Scientist: The target is a Fis family transcriptional regulator from Alteromonadaceae, with this sequence: MSEKKLIEALTAVCEWAKSESVGFEWLTHEGHWRRPEIIAVFKTEKQKSGALSTNWNQAFEHELDNVCSELKVHIKRVCYDSEQACSAQSNGNWERHLKRRAFH

The starting nanobody is: EVQLLESGGGEVQPGGSLRLSCAASGFTVSDYYMSWYRQAPGKQREWVSTIQYEGPTFYAESVKGRFTISRDNAKNTLYLQMSSLRAEDTAVYYCAKVDIEDWYIIRVSYSWGQGTLVTVKP

Predicted structure:
């Protein structure tokens, strides 16, 4: 399987997640494509906190597993963030913002 | 001008089948991701299925095994074959052209059709 197949699968998850209307805006992936870290980004911290409080993250991670099951991709972890946090903590610079997170 | 015209909606009994069509103009369907969405009364519009450039298809869990997305590039038309229909499938179904902002940052935006009503009688 190729990284192109991962991007195709993640785009489908992105469409689903956006249709849930929980404030999800976009996602990205980091690290090796066979063991990616997924970062799901909400518009605001309130929307992120609201979605997590209703366990929406379990639904999101289930969708990721559904699309990754045939790709021999093992999601390393899923992280949740927001545009609001990036603006407040990193002046809107996502490269700097993502570098501040601990990776394992 | 991008235009998407859905058709094929109607009334059907539980367990029945329908085939929805979406005639596209102003762009070539094979150059874009194309999706079906639906909206039941009083609910949010939800994703149903997507077909991507070279034909990978994806489905919402609630419709897997019952719905099939396809396209006819010669007719510039997107299809949704629906079978084993249930009352919860009752909705207005929308065709969508999907624009992807960036390959690394996966953010999508849509151009929508007008919708076609599917009613599955209780």
């Amino acid at each position: 399987m190729s990284e192109k197949k991962l991007i195709e699968a993640l785009t489908a998850v992105c469409e689903w997640a956006k249709s849930e209307s929980v404030g999800f805006e976009w996602l990205t992936h980091e690290g090796h494509w066979r063991r990616p870290e997924i970062i799901a980004v909400f518009k605001t911290e309130k929307q992120k906190s609201g979605a997590l409080s209703t366990n929406w993250n379990q639904a999101f991670e289930h969708e990721l597993d559904n699309v990754c099951s045939e790709l021999k991709v093992h999601i390393k972890r899923v992280c949740y963030d927001s545009e609001q946090a990036c603006s407040a903590q990193s002046n809107g610079n996502w490269e700097r913002h993502l570098k501040r997170r601990a990776f394992h | 001008e991008v235009q998407l015209l859905e058709s094929g909606g109607g009334e059907v009994q539980p367990g029945g089948s329908l085939r929805l069509s979406c005639a596209a103009s102003g762009f070539t369907v094979s150059d874009y991701y194309m999706s079906w969405y639906r909206q039941a009364p009083g609910k949010q519009r939800e994703w149903v299925s997507t077909i991507q450039y070279e034909g990978p298809t994806f489905y919402a869990e609630s419709v897997k095994g019952r719905f099939t997305i396809s396209r006819d590039n010669a007719k510039n038309t997107l299809y949704l074959q629906m079978s084993s229909l249930r009352a919860e499938d009752t909705a207005v179904y929308y065709c969508a052209k999907v624009d992807i902002e960036d390959w690394y940052i996966i953010r999508v935006s849509y151009s929508w059709g007008q919708g076609t009503l599917v009613t599955v009688k209780p």

Colleague: All the structures and shifts in binding we discuss are computed predictions rather than measurements.

Scientist: What does R107N do to the nanobody?

Colleague: The mutant is predicted to bind more weakly. In CDR3, R107 lies against target W26 and forms a salt bridge with target E83. Asparagine is shorter and neutral, so it probably cannot do both jobs, though the mutant has no reliable pose to confirm that. The starting design remains the current lead.

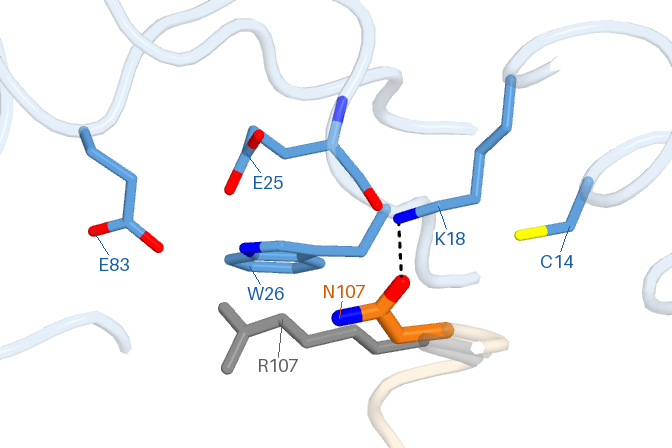
R107N near target W26 and E83, with the old side chain gray, the new one orange and target residues blue. These views use one predicted model apiece and draw its polar contacts as dashes; the text goes by what most predictions agree on, which may be fewer bonds.

Scientist: What about F58W together with Y110I?

Colleague: Predicted binding is greatly reduced, so neither is kept. F58 in CDR2 covers target E8, A9 and A12, while Y110 in CDR3 touches and hydrogen-bonds to target E15. Tryptophan may crowd that helix, and isoleucine has no hydroxyl to offer. The mutant's placement is uncertain, and either change could be responsible.

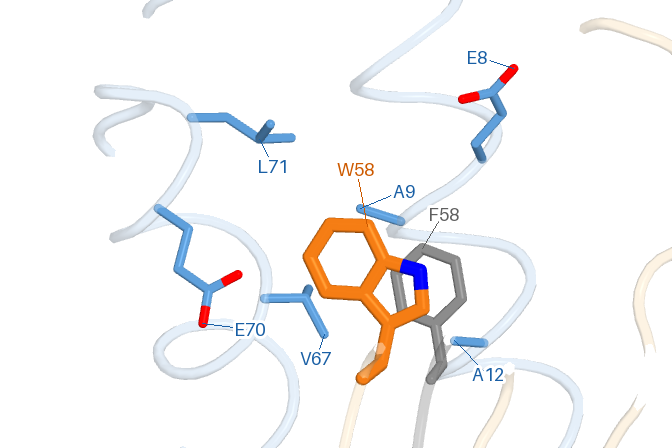
F58W beside target E8, A9, A12 and V67.

Scientist: And Y53D with P56N, both in CDR2?

Colleague: That pair is expected to enhance affinity, and the mutant becomes the current lead. Y53 has no consistent partner, and P56 only grazes target E8. N56 hydrogen-bonds to that glutamate, whereas D53 brings a like charge near it, as binder E54 now does too. The new bond may outweigh the repulsion, but the two changes are not tested separately.

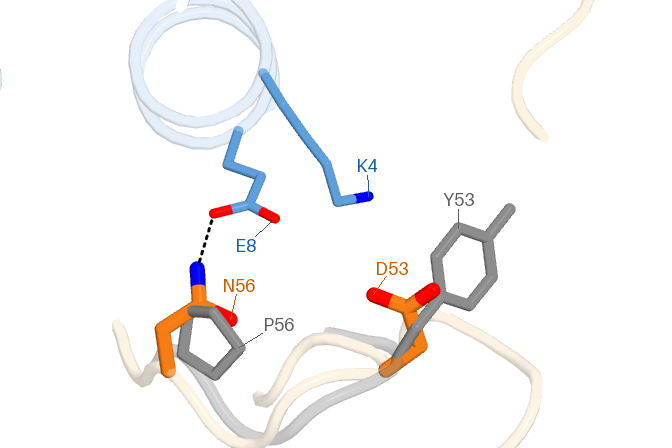
Y53D and P56N with target K4 and E8.

Scientist: How does S35R with Y104H compare?

Colleague: It is far inferior by the score, and the lead stands. S35 in CDR1 hydrogen-bonds to target E15. Y104 in CDR3 bonds to target E30 and, through its backbone, to target T28. No dependable pose emerges for the mutant. Arginine might seem a good partner for a glutamate, but it may not fit a serine's space, and histidine could also contribute to the loss.

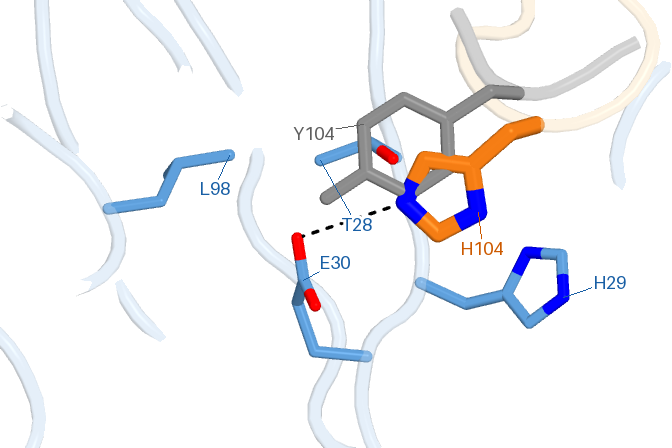
Y104H alongside target T28, H29, E30 and L98.

Scientist: What happens with E54N alone?

Colleague: It is predicted to bind much more weakly, so E54 stays. The lead's contacts don't explain this, since removing a negative charge near target E8 ought to help, and the mutant cannot be placed reliably. In the starting design, however, this CDR2 residue forms a salt bridge with target K4, so its charge may still be useful.

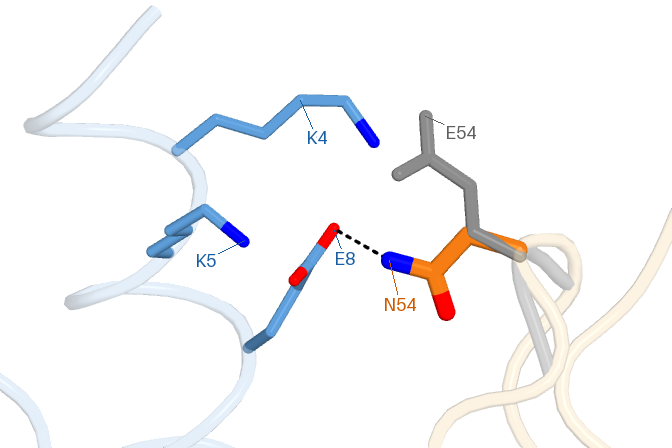
E54N near target K4, K5 and E8.

Scientist: What about I100Y in CDR3?

Colleague: Predicted binding falls sharply, and the change is dropped. I100 rests against T11 on the target helix. Where the tyrosine would go is unclear, but I infer that this spot suits a compact aliphatic side chain better than a long aromatic one.

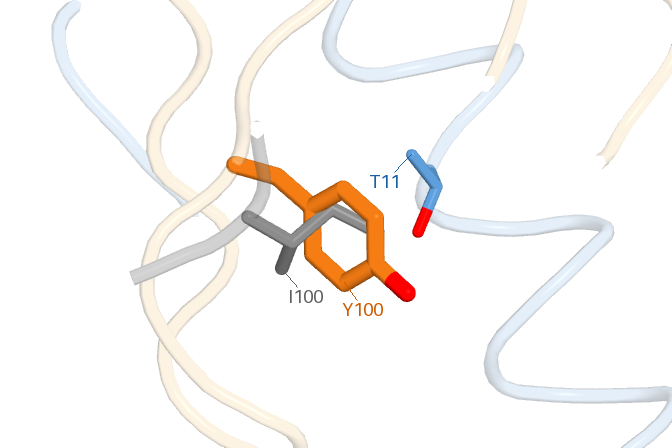
I100Y next to target T11.

Scientist: Suppose we combine V98D and V108E.

Colleague: That is expected to reduce affinity greatly, so both valines stay. These CDR3 residues touch target E15, and V108 also meets target C14 and bonds through its backbone to target K18. The mutant has no trustworthy pose, but two new carboxylates would plausibly repel that glutamate while giving up nonpolar contact.

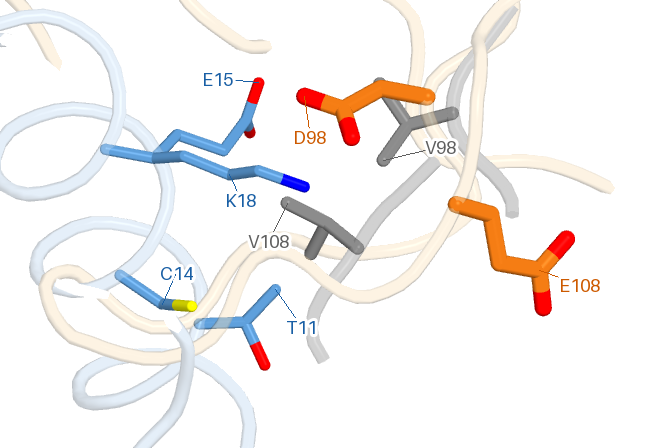
V98D and V108E laid onto the earlier design's pose, near target C14, E15 and K18.

Scientist: And I106S with V108M?

Colleague: The mutant is predicted to bind far more weakly and is set aside. I106 in CDR3 nestles among target I7, L10, T11, C14 and L27, and pairs its backbone with that of L27. Serine would probably leave this largely hydrophobic patch unfilled, while methionine might crowd target C14. With paired changes and an uncertain structure, I can't divide the blame.

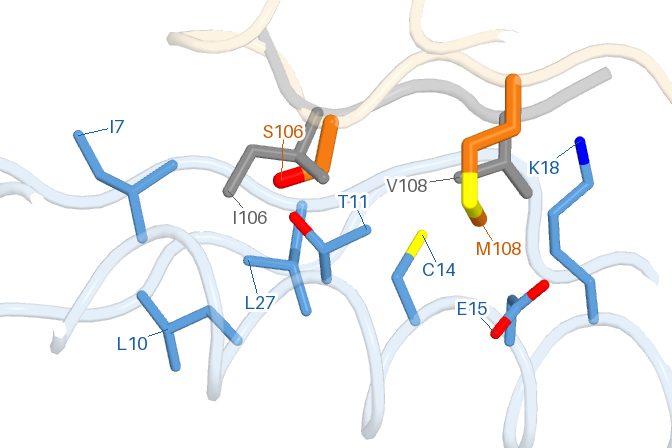
I106S and V108M among target I7, L10, T11, C14 and L27.

Scientist: How does R107Y fare?

Colleague: Predicted binding is much reduced, so the lead keeps arginine. Tyrosine could in principle lie against target W26, but it cannot replace the salt bridge to target E83. Although its actual contacts are unresolved, this result and R107N both suggest that the position needs reach and positive charge.

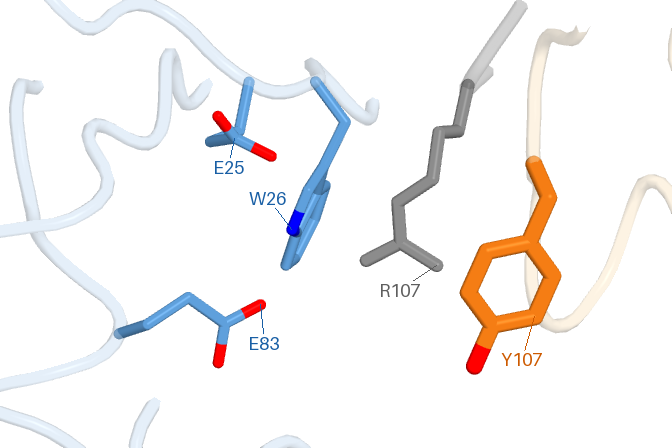
R107Y laid onto the earlier design's pose, with target E25, W26 and E83.

Scientist: What does Y104T do?

Colleague: It is inferior by the score and is not kept. Threonine preserves the backbone hydrogen bond to target T28 but loses tyrosine's bond to target E30. Farther along the loop, binder V108 loses its packing against target C14 and E15, so a short, branched residue here may alter how CDR3 sits.

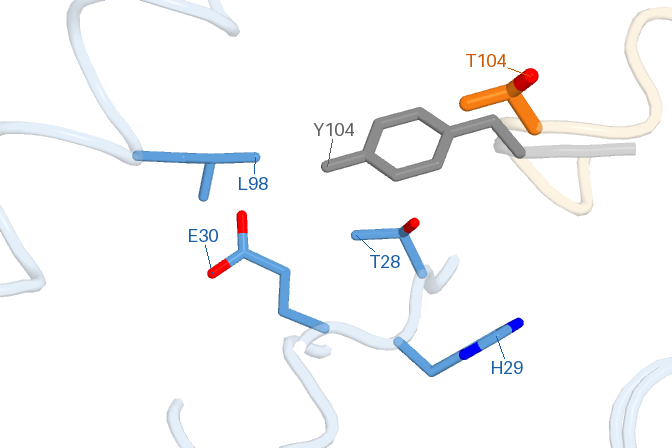
Y104T beside target T28, H29, E30 and L98.

Scientist: And Y104R at the same position?

Colleague: This mutant is predicted to bind more tightly and becomes the current lead. It too keeps the backbone bond to target T28 and loses the bond to target E30, so that bond is evidently dispensable. Binder W103 also loses contact with target I7. No new contact explains the gain, though a long, positive side chain may be attracted to the nearby glutamate.

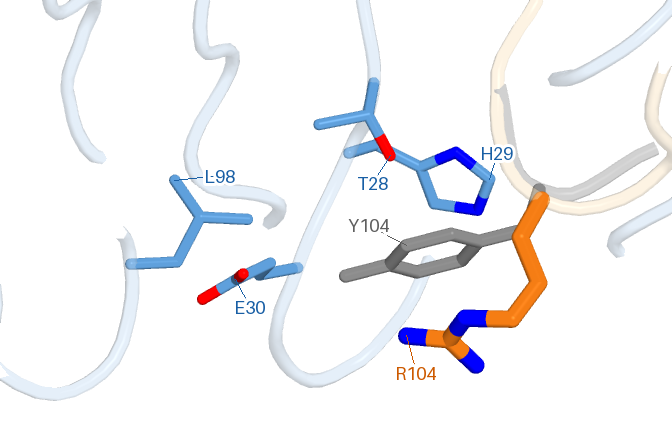
Y104R beside target T28, H29, E30 and L98.

Scientist: What is the effect of F58K?

Colleague: It is expected to reduce affinity substantially, so F58 stays. In the lead, the ring lies over target A9 and A12. Small alanines leave a fairly flat, nonpolar helix surface, which probably suits a ring better than a flexible, charged lysine. The mutant itself has no convincing pose.

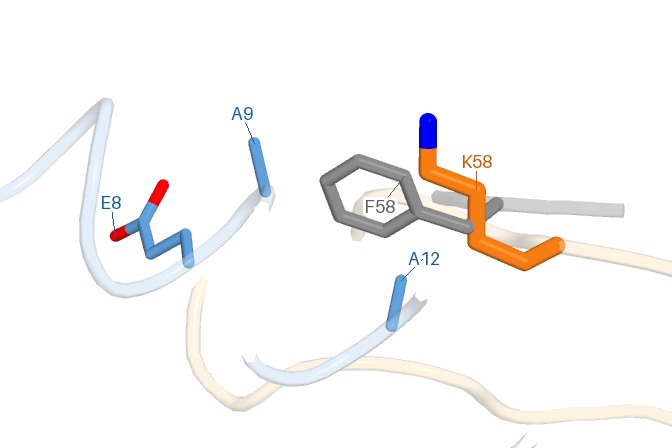
F58K with target E8, A9 and A12.

Scientist: What about I105T in CDR3?

Colleague: Predicted binding is essentially unchanged, and the lead retains isoleucine. Both side chains lean on target W26. Both also branch at the beta carbon, so that shared shape may be enough here, even with a polar hydroxyl.

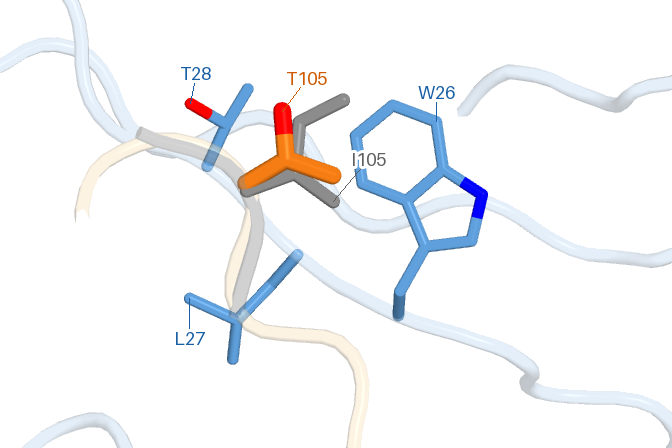
I105T near target W26, L27 and T28.

Scientist: And S35L, I106W and R107L together?

Colleague: The mutant is far inferior by the score, and none of these changes carries forward. Leucine can supply neither the hydrogen bond from S35 to target E15 nor the salt bridge from R107 to target E83. Tryptophan may also overfill the space that I106 occupies. Any of these could matter, and there is no reliable structure to help decide.

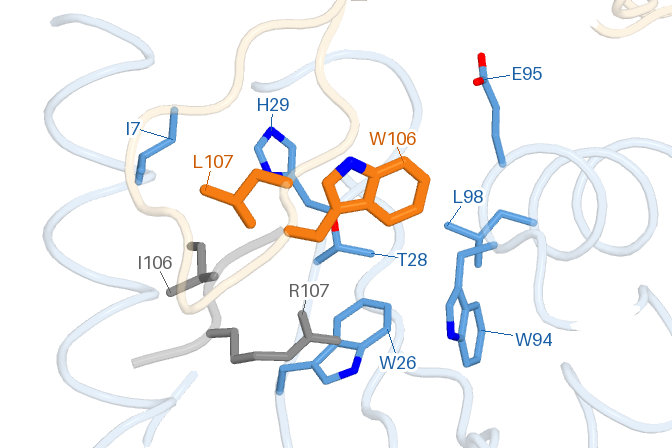
I106W and R107L with target I7, W26, T28 and H29.

Scientist: How does V98N do by itself?

Colleague: It is predicted to bind much more weakly, so valine remains. V98 sits against target E15, while the asparagine's contacts are uncertain. Since asparagine is neutral and similar in size, the position seems to need nonpolar character, beyond simply avoiding a negative charge.

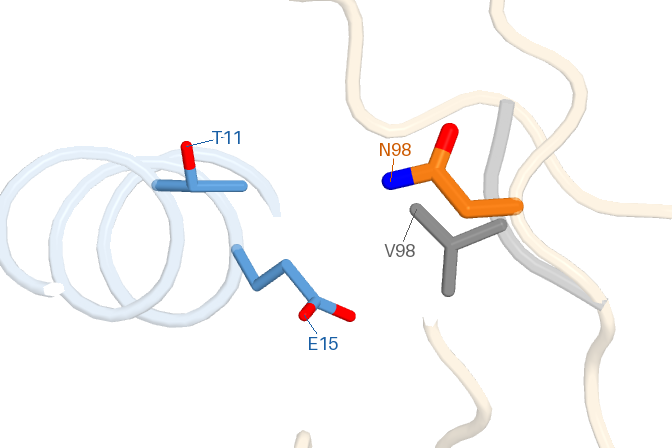
V98N laid onto the earlier design's pose, near target T11 and E15.

Scientist: What about Q52S in CDR2?

Colleague: Predicted binding is improved, making this the current lead. Q52 hydrogen-bonds to the backbone of target E8, whereas serine bonds to its side chain and still packs against it. Binder Y33 now touches that glutamate too, and binder Y59 and K64 gain hydrogen bonds to target N66, although I106 loses touch with target I7. The smaller residue may let the nanobody settle more favorably.

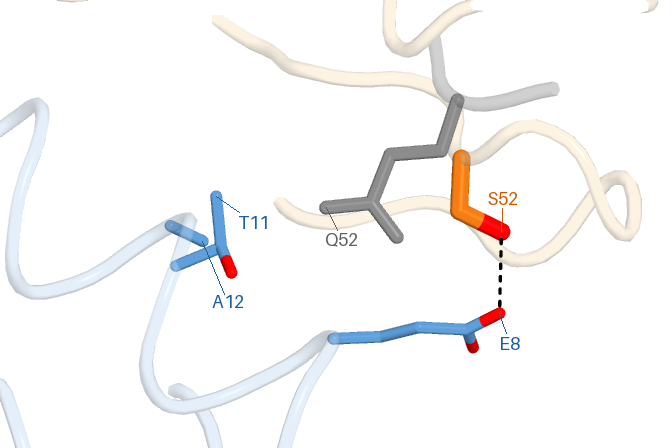
Q52S next to target E8, T11 and A12.

Scientist: What happens with V98Y and V108K?

Colleague: They are expected to reduce affinity greatly, and the lead is unaltered. V98 contacts target E15, while V108 touches target C14 and makes a backbone bond to target K18. Tyrosine may be too bulky, and the new lysine may be repelled by the target's own. Both ideas are tentative, as the mutant's binding arrangement is unresolved.

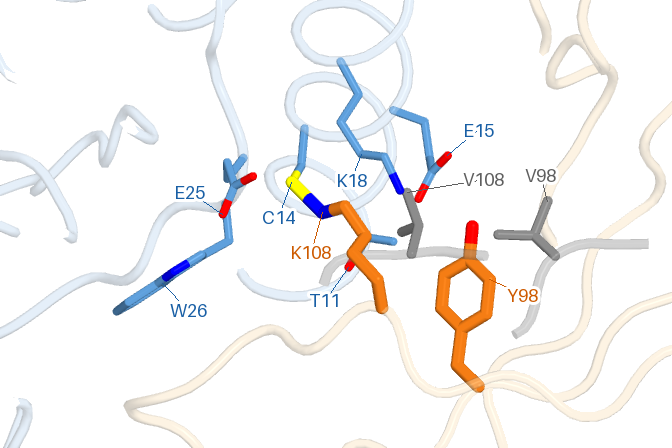
V98Y and V108K among target T11, C14, E15 and K18.

Scientist: And the combination of E54D, I100V and W103D?

Colleague: It is superior by the score and becomes the current lead. Where E54 simply touches target K4, D54 forms a salt bridge with it, despite lying near target E8. V100 keeps the contact with target T11. In CDR3, W103 has no stable partner, but D103 meets target I7 and makes a backbone hydrogen bond to target H29. No single change can take the credit.

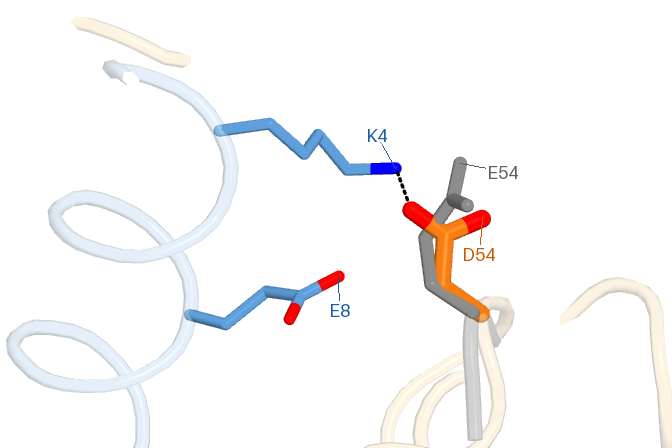
E54D with target K4 and E8.

Scientist: Which design comes out best overall?

Colleague: That one, which is predicted to bind far more tightly than the start, with a confidently modelled interface. It carries Q52S, Y53D, E54D, P56N, I100V, W103D and Y104R, giving: EVQLLESGGGEVQPGGSLRLSCAASGFTVSDYYMSWYRQAPGKQREWVSTISDDGNTFYAESVKGRFTISRDNAKNTLYLQMSSLRAEDTAVYYCAKVDVEDDRIIRVSYSWGQGTLVTVKP

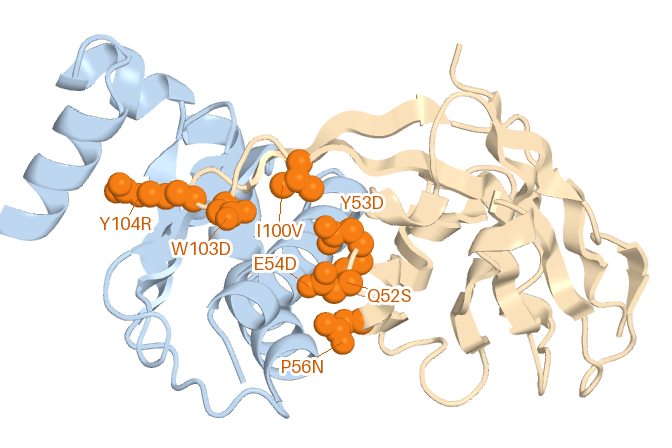
The whole final complex, with the target pale blue, the binder pale orange and side chains that differ from the start as orange spheres.

Scientist: So what does this target want from a binder?

Colleague: The predictions favor closely fitting nonpolar side chains along the target helix: F58 over its alanines, I106 between the helix and target L27, and compact residues at binder positions 98, 100 and 108. Binder W47 adds framework packing, while the hydroxyls of S35, Y37 and T50 hydrogen-bond to target E15 and Y110 lies against it. The evidence for binder positions 35, 106, 108 and 110 comes from contacts and combined changes, and for 37, 47 and 50 from contacts alone.

Around that core, they favor complementary charges. In the final model, binder D53 and D54 pair with target K4, R104 with target E30, and R107 with target E83. Small polar residues at binder positions 52 and 56 bond to target E8, and position 105 accepts either isoleucine or threonine.

They argue against lysine at binder position 58, a polar residue at 98, a bulky ring at 100, threonine at 104, and removing the charge at 54 or 107.